Shaping a nanobody against a helical protein from Bacillus coahuilensis

A lone tyrosine stands out among the charged and polar side chains of the helical surface we are going to look at. It belongs to our target, the DUF5082 domain-containing protein from Bacillus coahuilensis, and our binder is a nanobody.

Here is the target sequence, which may be one domain of the protein: MERQLKRRKYLAEAETLEQYVRQLQRSMDDFQDSAVLFQTAHRDYTPGWTGQARDAYESTISELEKSESIVHTVYEELVAEVHEEMDRLRSKAEGLR

And here is the starting nanobody: QVQLVESGGGSVQAGGSLRLSCAASGKTSRIKTMGWFRQAPGKEREGVAALNTGDGSTYYADSVKGRFTVSLDNAKNTVYLQMNSLKPEDTALYYCAAVNVSSYVTLRDYYYYYWGQGTQVTVSA

Residues are numbered sequentially along each chain, without an antibody numbering scheme. Every structure, and every verdict on whether binding rises, falls or holds, comes from calculation rather than measurement.

That tyrosine is the target's Y75, and the binder's CDR3 meets it with N100 and V101. Further along the loop, a run of tyrosines from 110 to 114 spreads over the target's helices, while R30 in CDR1 reaches an acidic patch. Mutations are always in the binder, and each variant is compared with the template, the best design so far.

We begin with R to Y at position 30, and predicted binding is weaker. In the template, R30 forms salt bridges with the target's D29 and D33, and hydrogen bonds to Q32 and the backbone of D29. Tyrosine gives up the positive charge, which may be the cost here. The variant cannot be placed reliably on the target, so its own contacts are unknown.

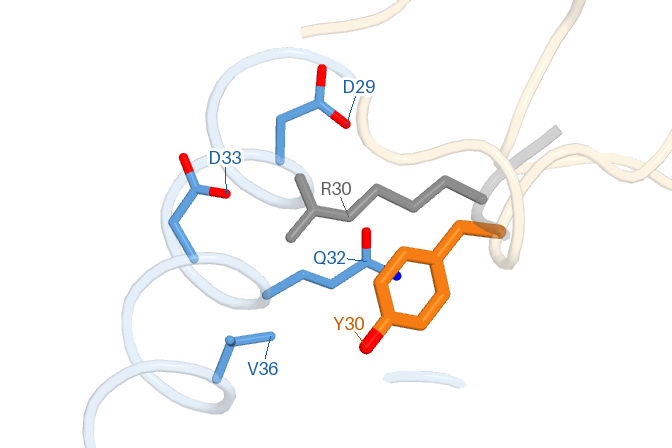
R to Y at position 30 beside the target's D29, Q32, D33 and V36, with the old side chain in gray, the new one in orange and target residues in blue. These views use one predicted model apiece and draw its polar contacts as dashes; some don't hold up in repeat predictions, and the text doesn't count them.

Now take N to H at position 100 with Y to R at position 114. The calculation disfavors the pair. N100 lies against the target's Y75 and hydrogen bonds to it, and Y114 hydrogen bonds to the target's D29. Arginine might seem a natural partner for that aspartate, but no dependable pose emerges, and either mutation could be responsible.

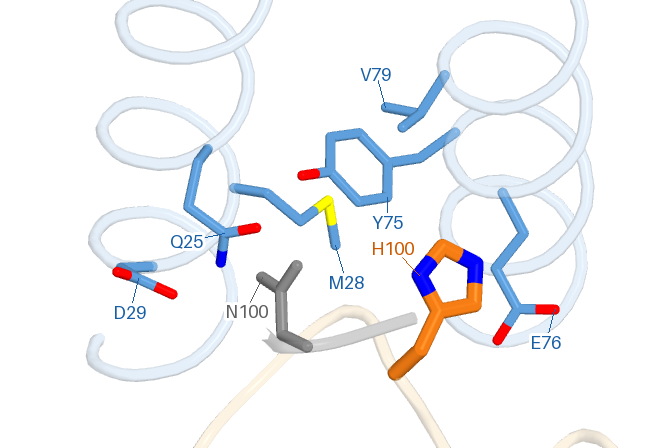
N to H at position 100, with the target's M28, Y75, E76 and V79.

With S to I at position 103, predicted binding is about the same. The serine has no steady contact with the target, so there may be little to lose, and the isoleucine's placement is uncertain. We keep the template.

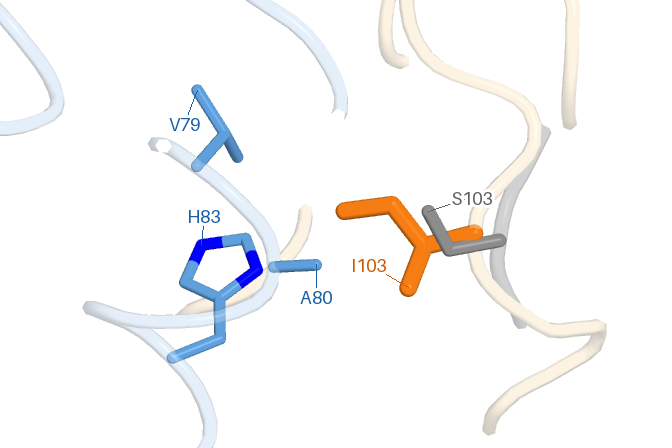
S to I at position 103, with the target's V79, A80 and H83.

Combining V to L at position 101 with Y to R at position 111 weakens predicted binding. V101 nestles against the target's Y75, E76 and V79, while Y111 rests on H83 and D87 and hydrogen bonds to the latter. A longer branch might crowd the first site, and the second loses its ring, but without a trustworthy pose these are guesses.

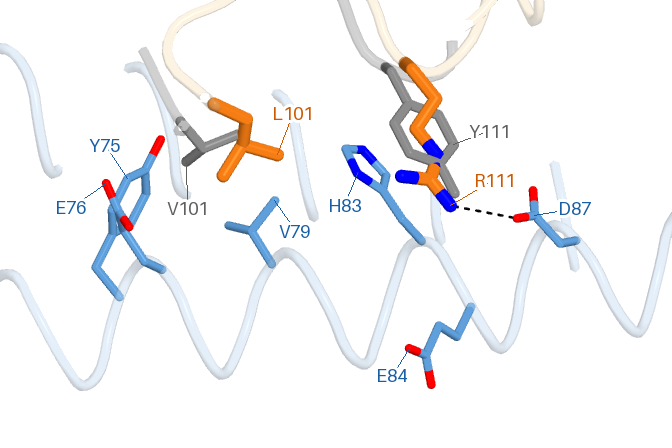
V to L at position 101 and Y to R at position 111, with the target's Y75, E76, V79, H83 and D87.

Next come K to Y at position 27 and N to R at position 100, which together are disfavored by the calculation. K27 only grazes the target's D33 and V36. Position 100 trades the compact amide that bonds to the target's Y75 for a long, charged chain. The new contacts are unresolved, and the two effects cannot be separated.

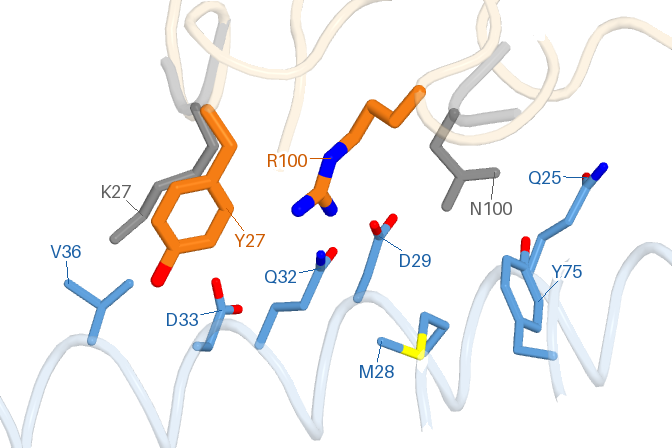
K to Y at position 27 and N to R at position 100, superimposed on the template's pose near the target's D29, D33, V36 and Y75.

For R to V at position 30, the prediction is weaker binding. The pose is uncertain, but a short hydrocarbon side chain can supply none of arginine's salt bridges or hydrogen bonds to the target's D29, Q32 and D33, which plausibly explains the loss.

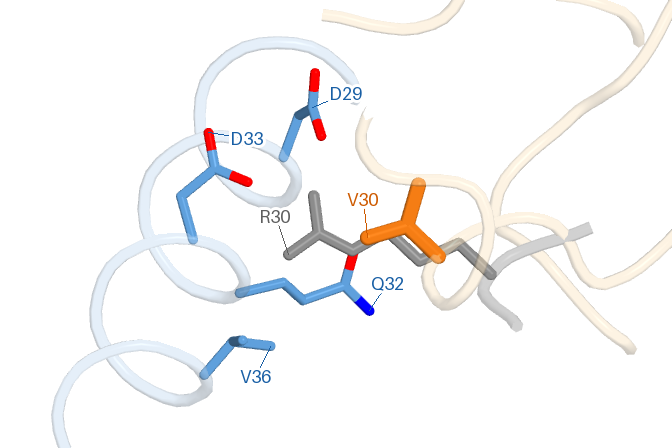
R to V at position 30, with the target's D29, Q32, D33 and V36.

Consider Y to F at positions 110 and 111, with Y to Q at position 113. Predicted binding falls. Both Y110 and Y111 hydrogen bond to the target's D87, and phenylalanine lacks their hydroxyl. Glutamine also removes the ring lying along the target's Q25 and R26. Any of these could matter, and the model offers no firm arrangement to decide among them.

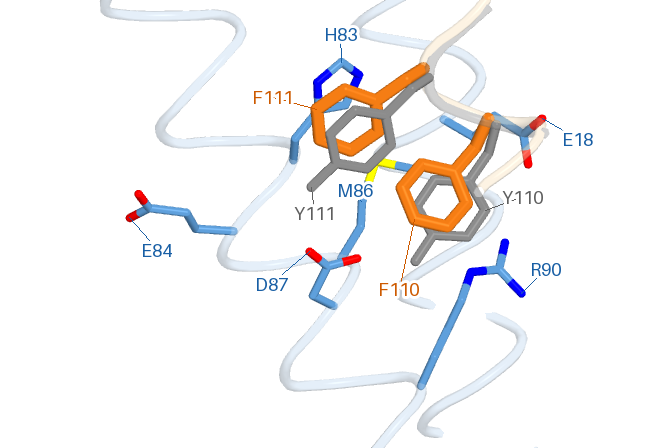
Y to F at positions 110 and 111, superimposed on the template's pose near the target's E18, H83, M86, D87 and R90.

Pairing S to F at position 103 with Y to H at position 111 leaves predicted binding essentially level. F103 gains contact with the target's E76 and A80. H111 still rests on H83 and hydrogen bonds to D87, so a smaller polar ring seems able to do much of tyrosine's job. Elsewhere, Y113 picks up the target's R22, but R30 loses its salt bridge to D29 and Y110 its contact with E18. Gains and losses may cancel, and the template stays.

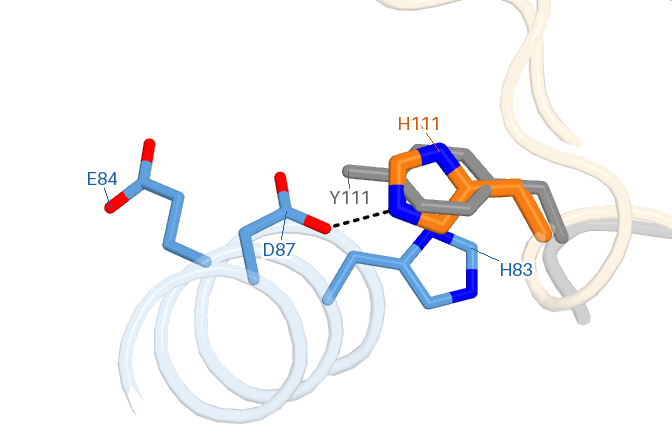
Y to H at position 111, with the target's H83, E84 and D87.

On its own, N to Y at position 100 is disfavored by the calculation. We might imagine the new ring stacking with the target's Y75, but no convincing pose appears. Asparagine already touches and hydrogen bonds to that residue, and I would infer that a larger side chain fits poorly there.

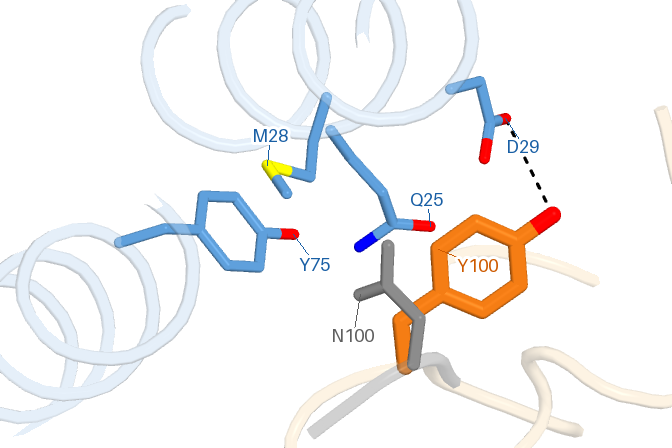
N to Y at position 100, with the target's Q25, M28, D29 and Y75.

Then we have R to Q at position 30 with Y to R at position 111, and predicted binding drops. Glutamine can hydrogen bond but cannot form salt bridges with the target's D29 and D33. Arginine at 111 could in principle pair with the target's D87, at the price of the ring against H83. Neither side chain can be located with confidence.

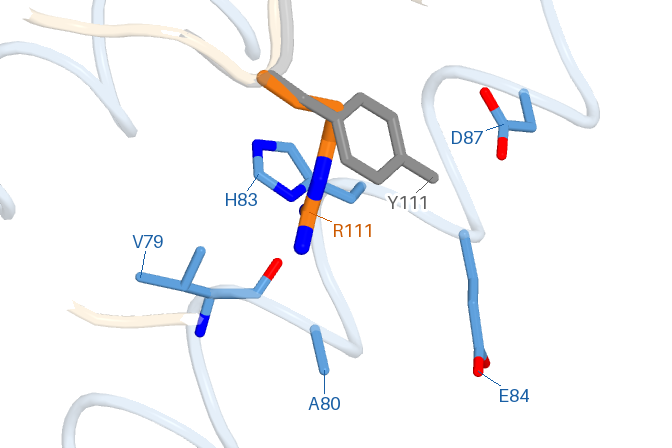
Y to R at position 111, superimposed on the template's pose near the target's H83, E84 and D87.

Another variant carries Y to S at position 104, R to K at position 108 and Y to I at position 111. The calculation disfavors it. It removes the ring against the target's A80, shortens the side chain forming a salt bridge with D87, and takes away position 111's ability to bond to that aspartate through its side chain. The pose is unsettled, and no single mutation can be blamed.

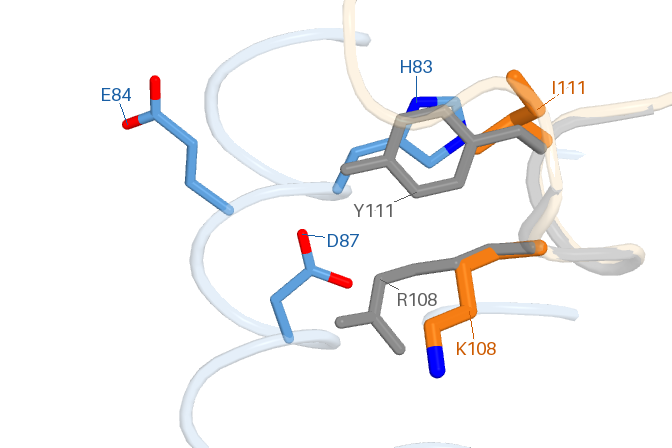
R to K at position 108 and Y to I at position 111, superimposed on the template's pose near the target's H83, E84 and D87.

Now we combine R to Y at position 30, T to S at position 106 and Y to W at position 114. Predicted binding is stronger, and this becomes the template. In place of arginine's salt bridges, Y30 lies across the target's D29, Q32 and V36, hydrogen bonding to D33 and to the backbone of Q32 and D33. Position 106 has no steady contact before or after, and W114 merely brushes D29, where tyrosine made a hydrogen bond. CDR3 also gains backbone hydrogen bonds, from N100 to the target's H72 and from S102 and S103 to E76.

Remember that Y30 alone was disfavored. Its effect evidently depends on one or both companions, perhaps because they let the loops settle differently.

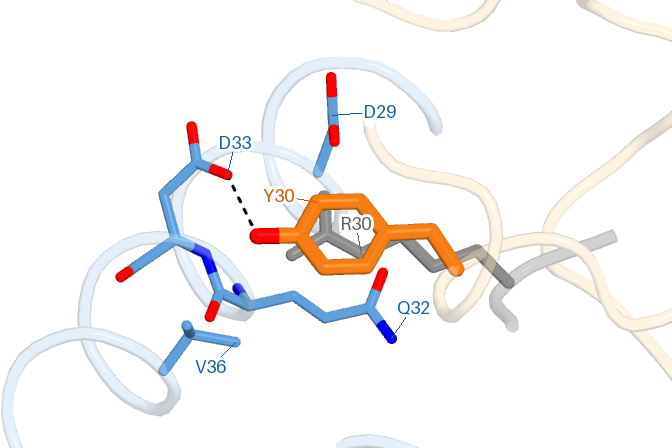
R to Y at position 30, with the target's D29, Q32, D33 and V36.

From here, Y to F at position 30, S to D at position 103 and Y to F at position 111 make predicted binding much weaker. F30 lacks the hydroxyl available to bond with the target's D33. S103 now hydrogen bonds to the target's E76, so aspartate would put like charges together. Y111 rests on the target's H83 and bonds to Q25 through its backbone, both of which phenylalanine could in principle preserve. With no reliable pose, these explanations stay tentative.

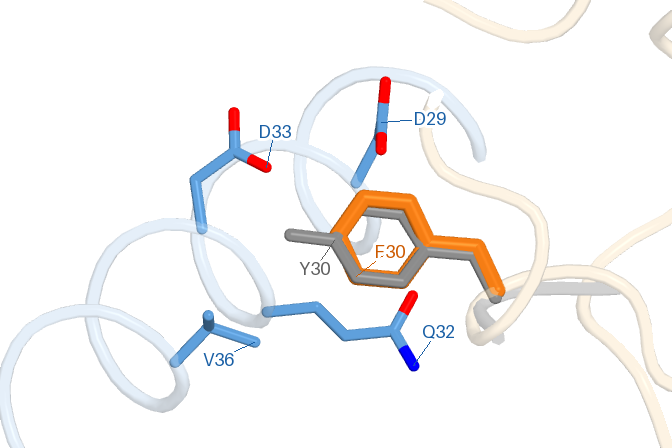
Y to F at position 30, superimposed on the template's pose near the target's D29, Q32, D33 and V36.

Take S to I at position 103 with R to A at position 108. The calculation strongly favors this pair, and we carry both forward. I103 gives up serine's side-chain hydrogen bond to the target's E76, keeps the backbone one, and leans against E77, probably along the hydrocarbon part of that glutamate. A108 has no steady contact, so the salt bridge to the target's D87 is gone.

Meanwhile, the binder's Q1 gains a backbone hydrogen bond to the target's D33, and K27 gains a salt bridge and a hydrogen bond with D29, while Y30 loses its hydrogen bonds to Q32 and D33. Isoleucine alone made little difference in the earlier template, so the gain may come from alanine, from the pairing or from the new background.

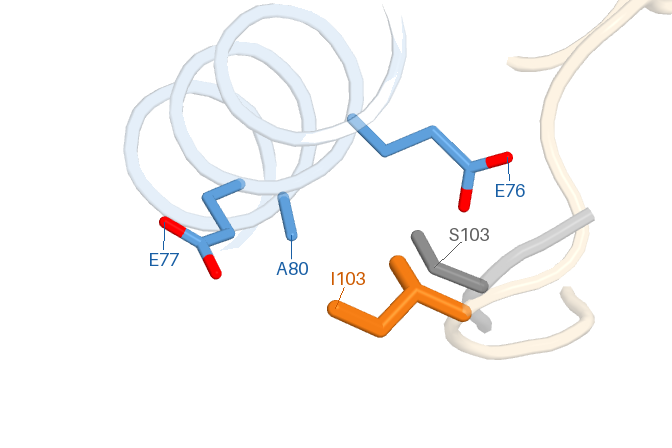
S to I at position 103, with the target's E76, E77 and A80.

With V to I at position 101 and Y to F at position 110, predicted binding falls sharply. V101 sits against the target's Y75 and E76, where extra bulk may be awkward. Y110 touches the target's E18, H83, M86 and R90 and hydrogen bonds to D87, a bond that needs the hydroxyl. Both mutations look conservative, yet the complex is no longer well defined, and either could be the cause.

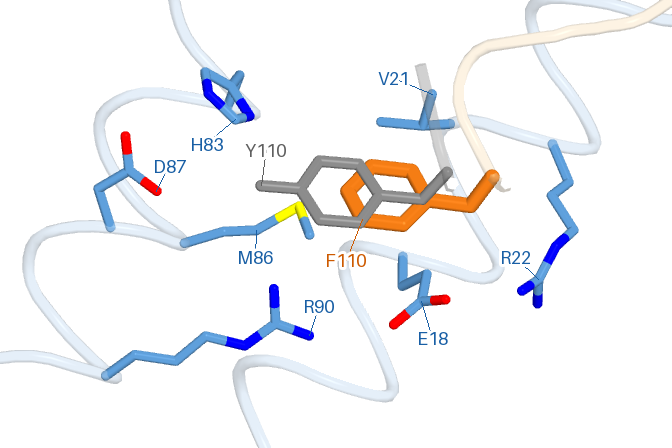
Y to F at position 110, with the target's E18, H83, M86, D87 and R90.

We turn to N to H at position 100, V to F at position 101 and S to N at position 102, a set the calculation heavily disfavors. In the template, N100 hydrogen bonds to the target's Q32 and Y75, V101 touches Y75 and E76, and the backbones of 100 and 102 bond to H72 and E76. Enlarging these neighbors may push the loop off the helix, although no firm pose confirms it.

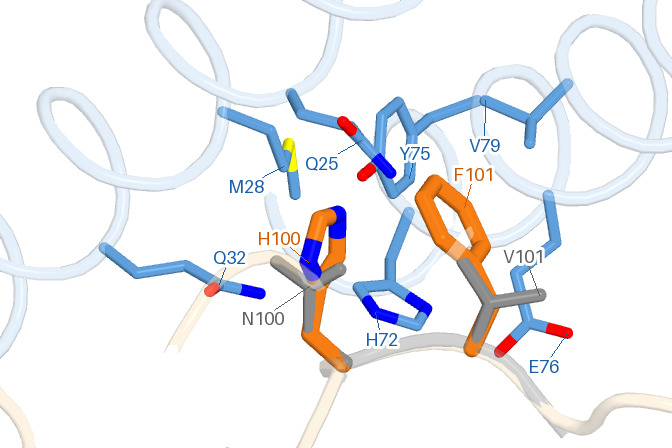
N to H at position 100 and V to F at position 101, superimposed on the template's pose near the target's Q32, H72, Y75 and E76.

A single mutation, Y to R at position 110, gives far weaker predicted binding. The target's E18 and D87 might seem to invite arginine, but R22 and R90 are nearby too. The variant's placement is uncertain. My reading is that a flexible, charged chain cannot replace a ring that covers the target's H83 and M86 while offering a hydroxyl to D87.

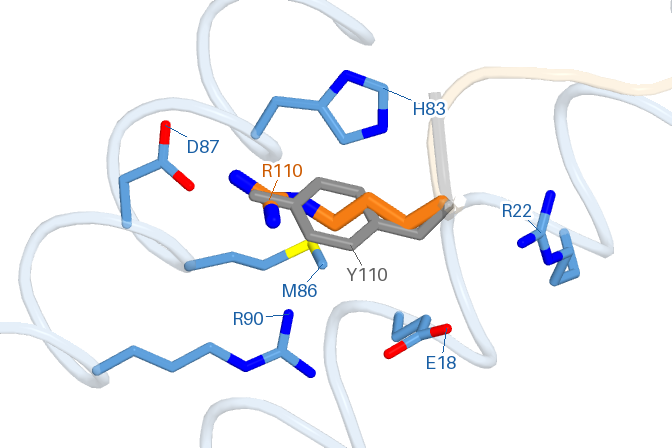
Y to R at position 110, with the target's E18, R22, H83, M86, D87 and R90.

Over in CDR2, G to V at position 54 is favored by the calculation and joins the template. Neither glycine nor valine makes steady contact with the target, so the contacts do not explain the gain. Valine might restrict the loop's motion, but that is speculation.

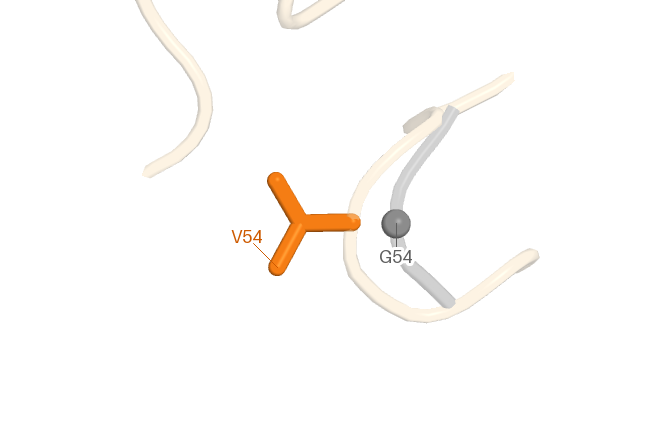
G to V at position 54, with no target residue close enough to be drawn.

That gives us the best design overall, carrying Y30, V54, I103, S106, A108 and W114. Its predicted binding is much stronger than that of the starting nanobody, and its modelled interface is moderately confident.

Here is its sequence: QVQLVESGGGSVQAGGSLRLSCAASGKTSYIKTMGWFRQAPGKEREGVAALNTVDGSTYYADSVKGRFTVSLDNAKNTVYLQMNSLKPEDTALYYCAAVNVSIYVSLADYYYYWWGQGTQVTVSA

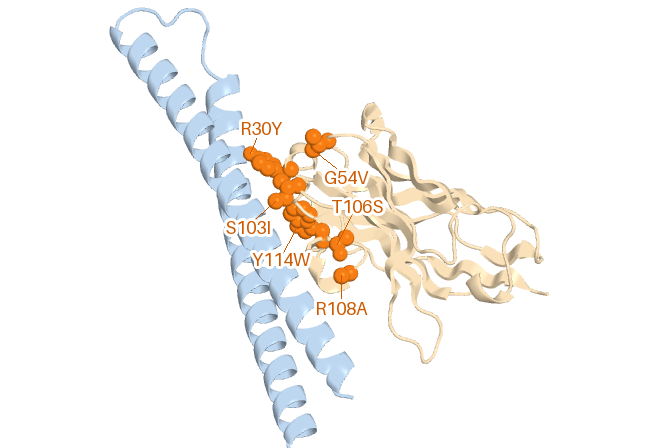
The whole final complex, with the target in pale blue, the binder in pale orange and side chains that differ from the start as orange spheres.

So what does this target want? The predictions favor a CDR3 that lies close along its helices, with compact residues at binder positions 100 to 102. Asparagine at 100 bonds to the target's Q32 and Y75, valine at 101 fits against Y75 and E76, and the loop's backbone bonds to H72 and E76. Isoleucine at 103, adopted along with alanine at 108, lies against the target's E76 and E77.

They also favor aromatic rings with polar groups. Above all, that means tyrosine at 110, against the target's E18, H83 and M86 and bonded to D87. The binder's Y104 and Y111 flank the target's H83, with histidine tolerated at 111 in one pairing. Y112 bonds through its backbone to the target's R22, and Y113 covers Q25, R26 and D29.

In CDR1, the favored design uses K27 to pair with the target's D29 and D33, while Y30 ends up against Q32 and V36, bonded to Q39 and E68. That tyrosine is favored only in company, having arrived with S106 and W114. Valine at 54 helps the prediction without touching the target.

The predictions argue against tyrosine at 100, arginine at 110 and valine at 30. Less directly, since the evidence comes from combinations, they argue against other enlargements at 100 and 101 and against stripping hydroxyls from the interface tyrosines. And although this surface is rich in acidic residues, none of the variants that add an arginine is favored.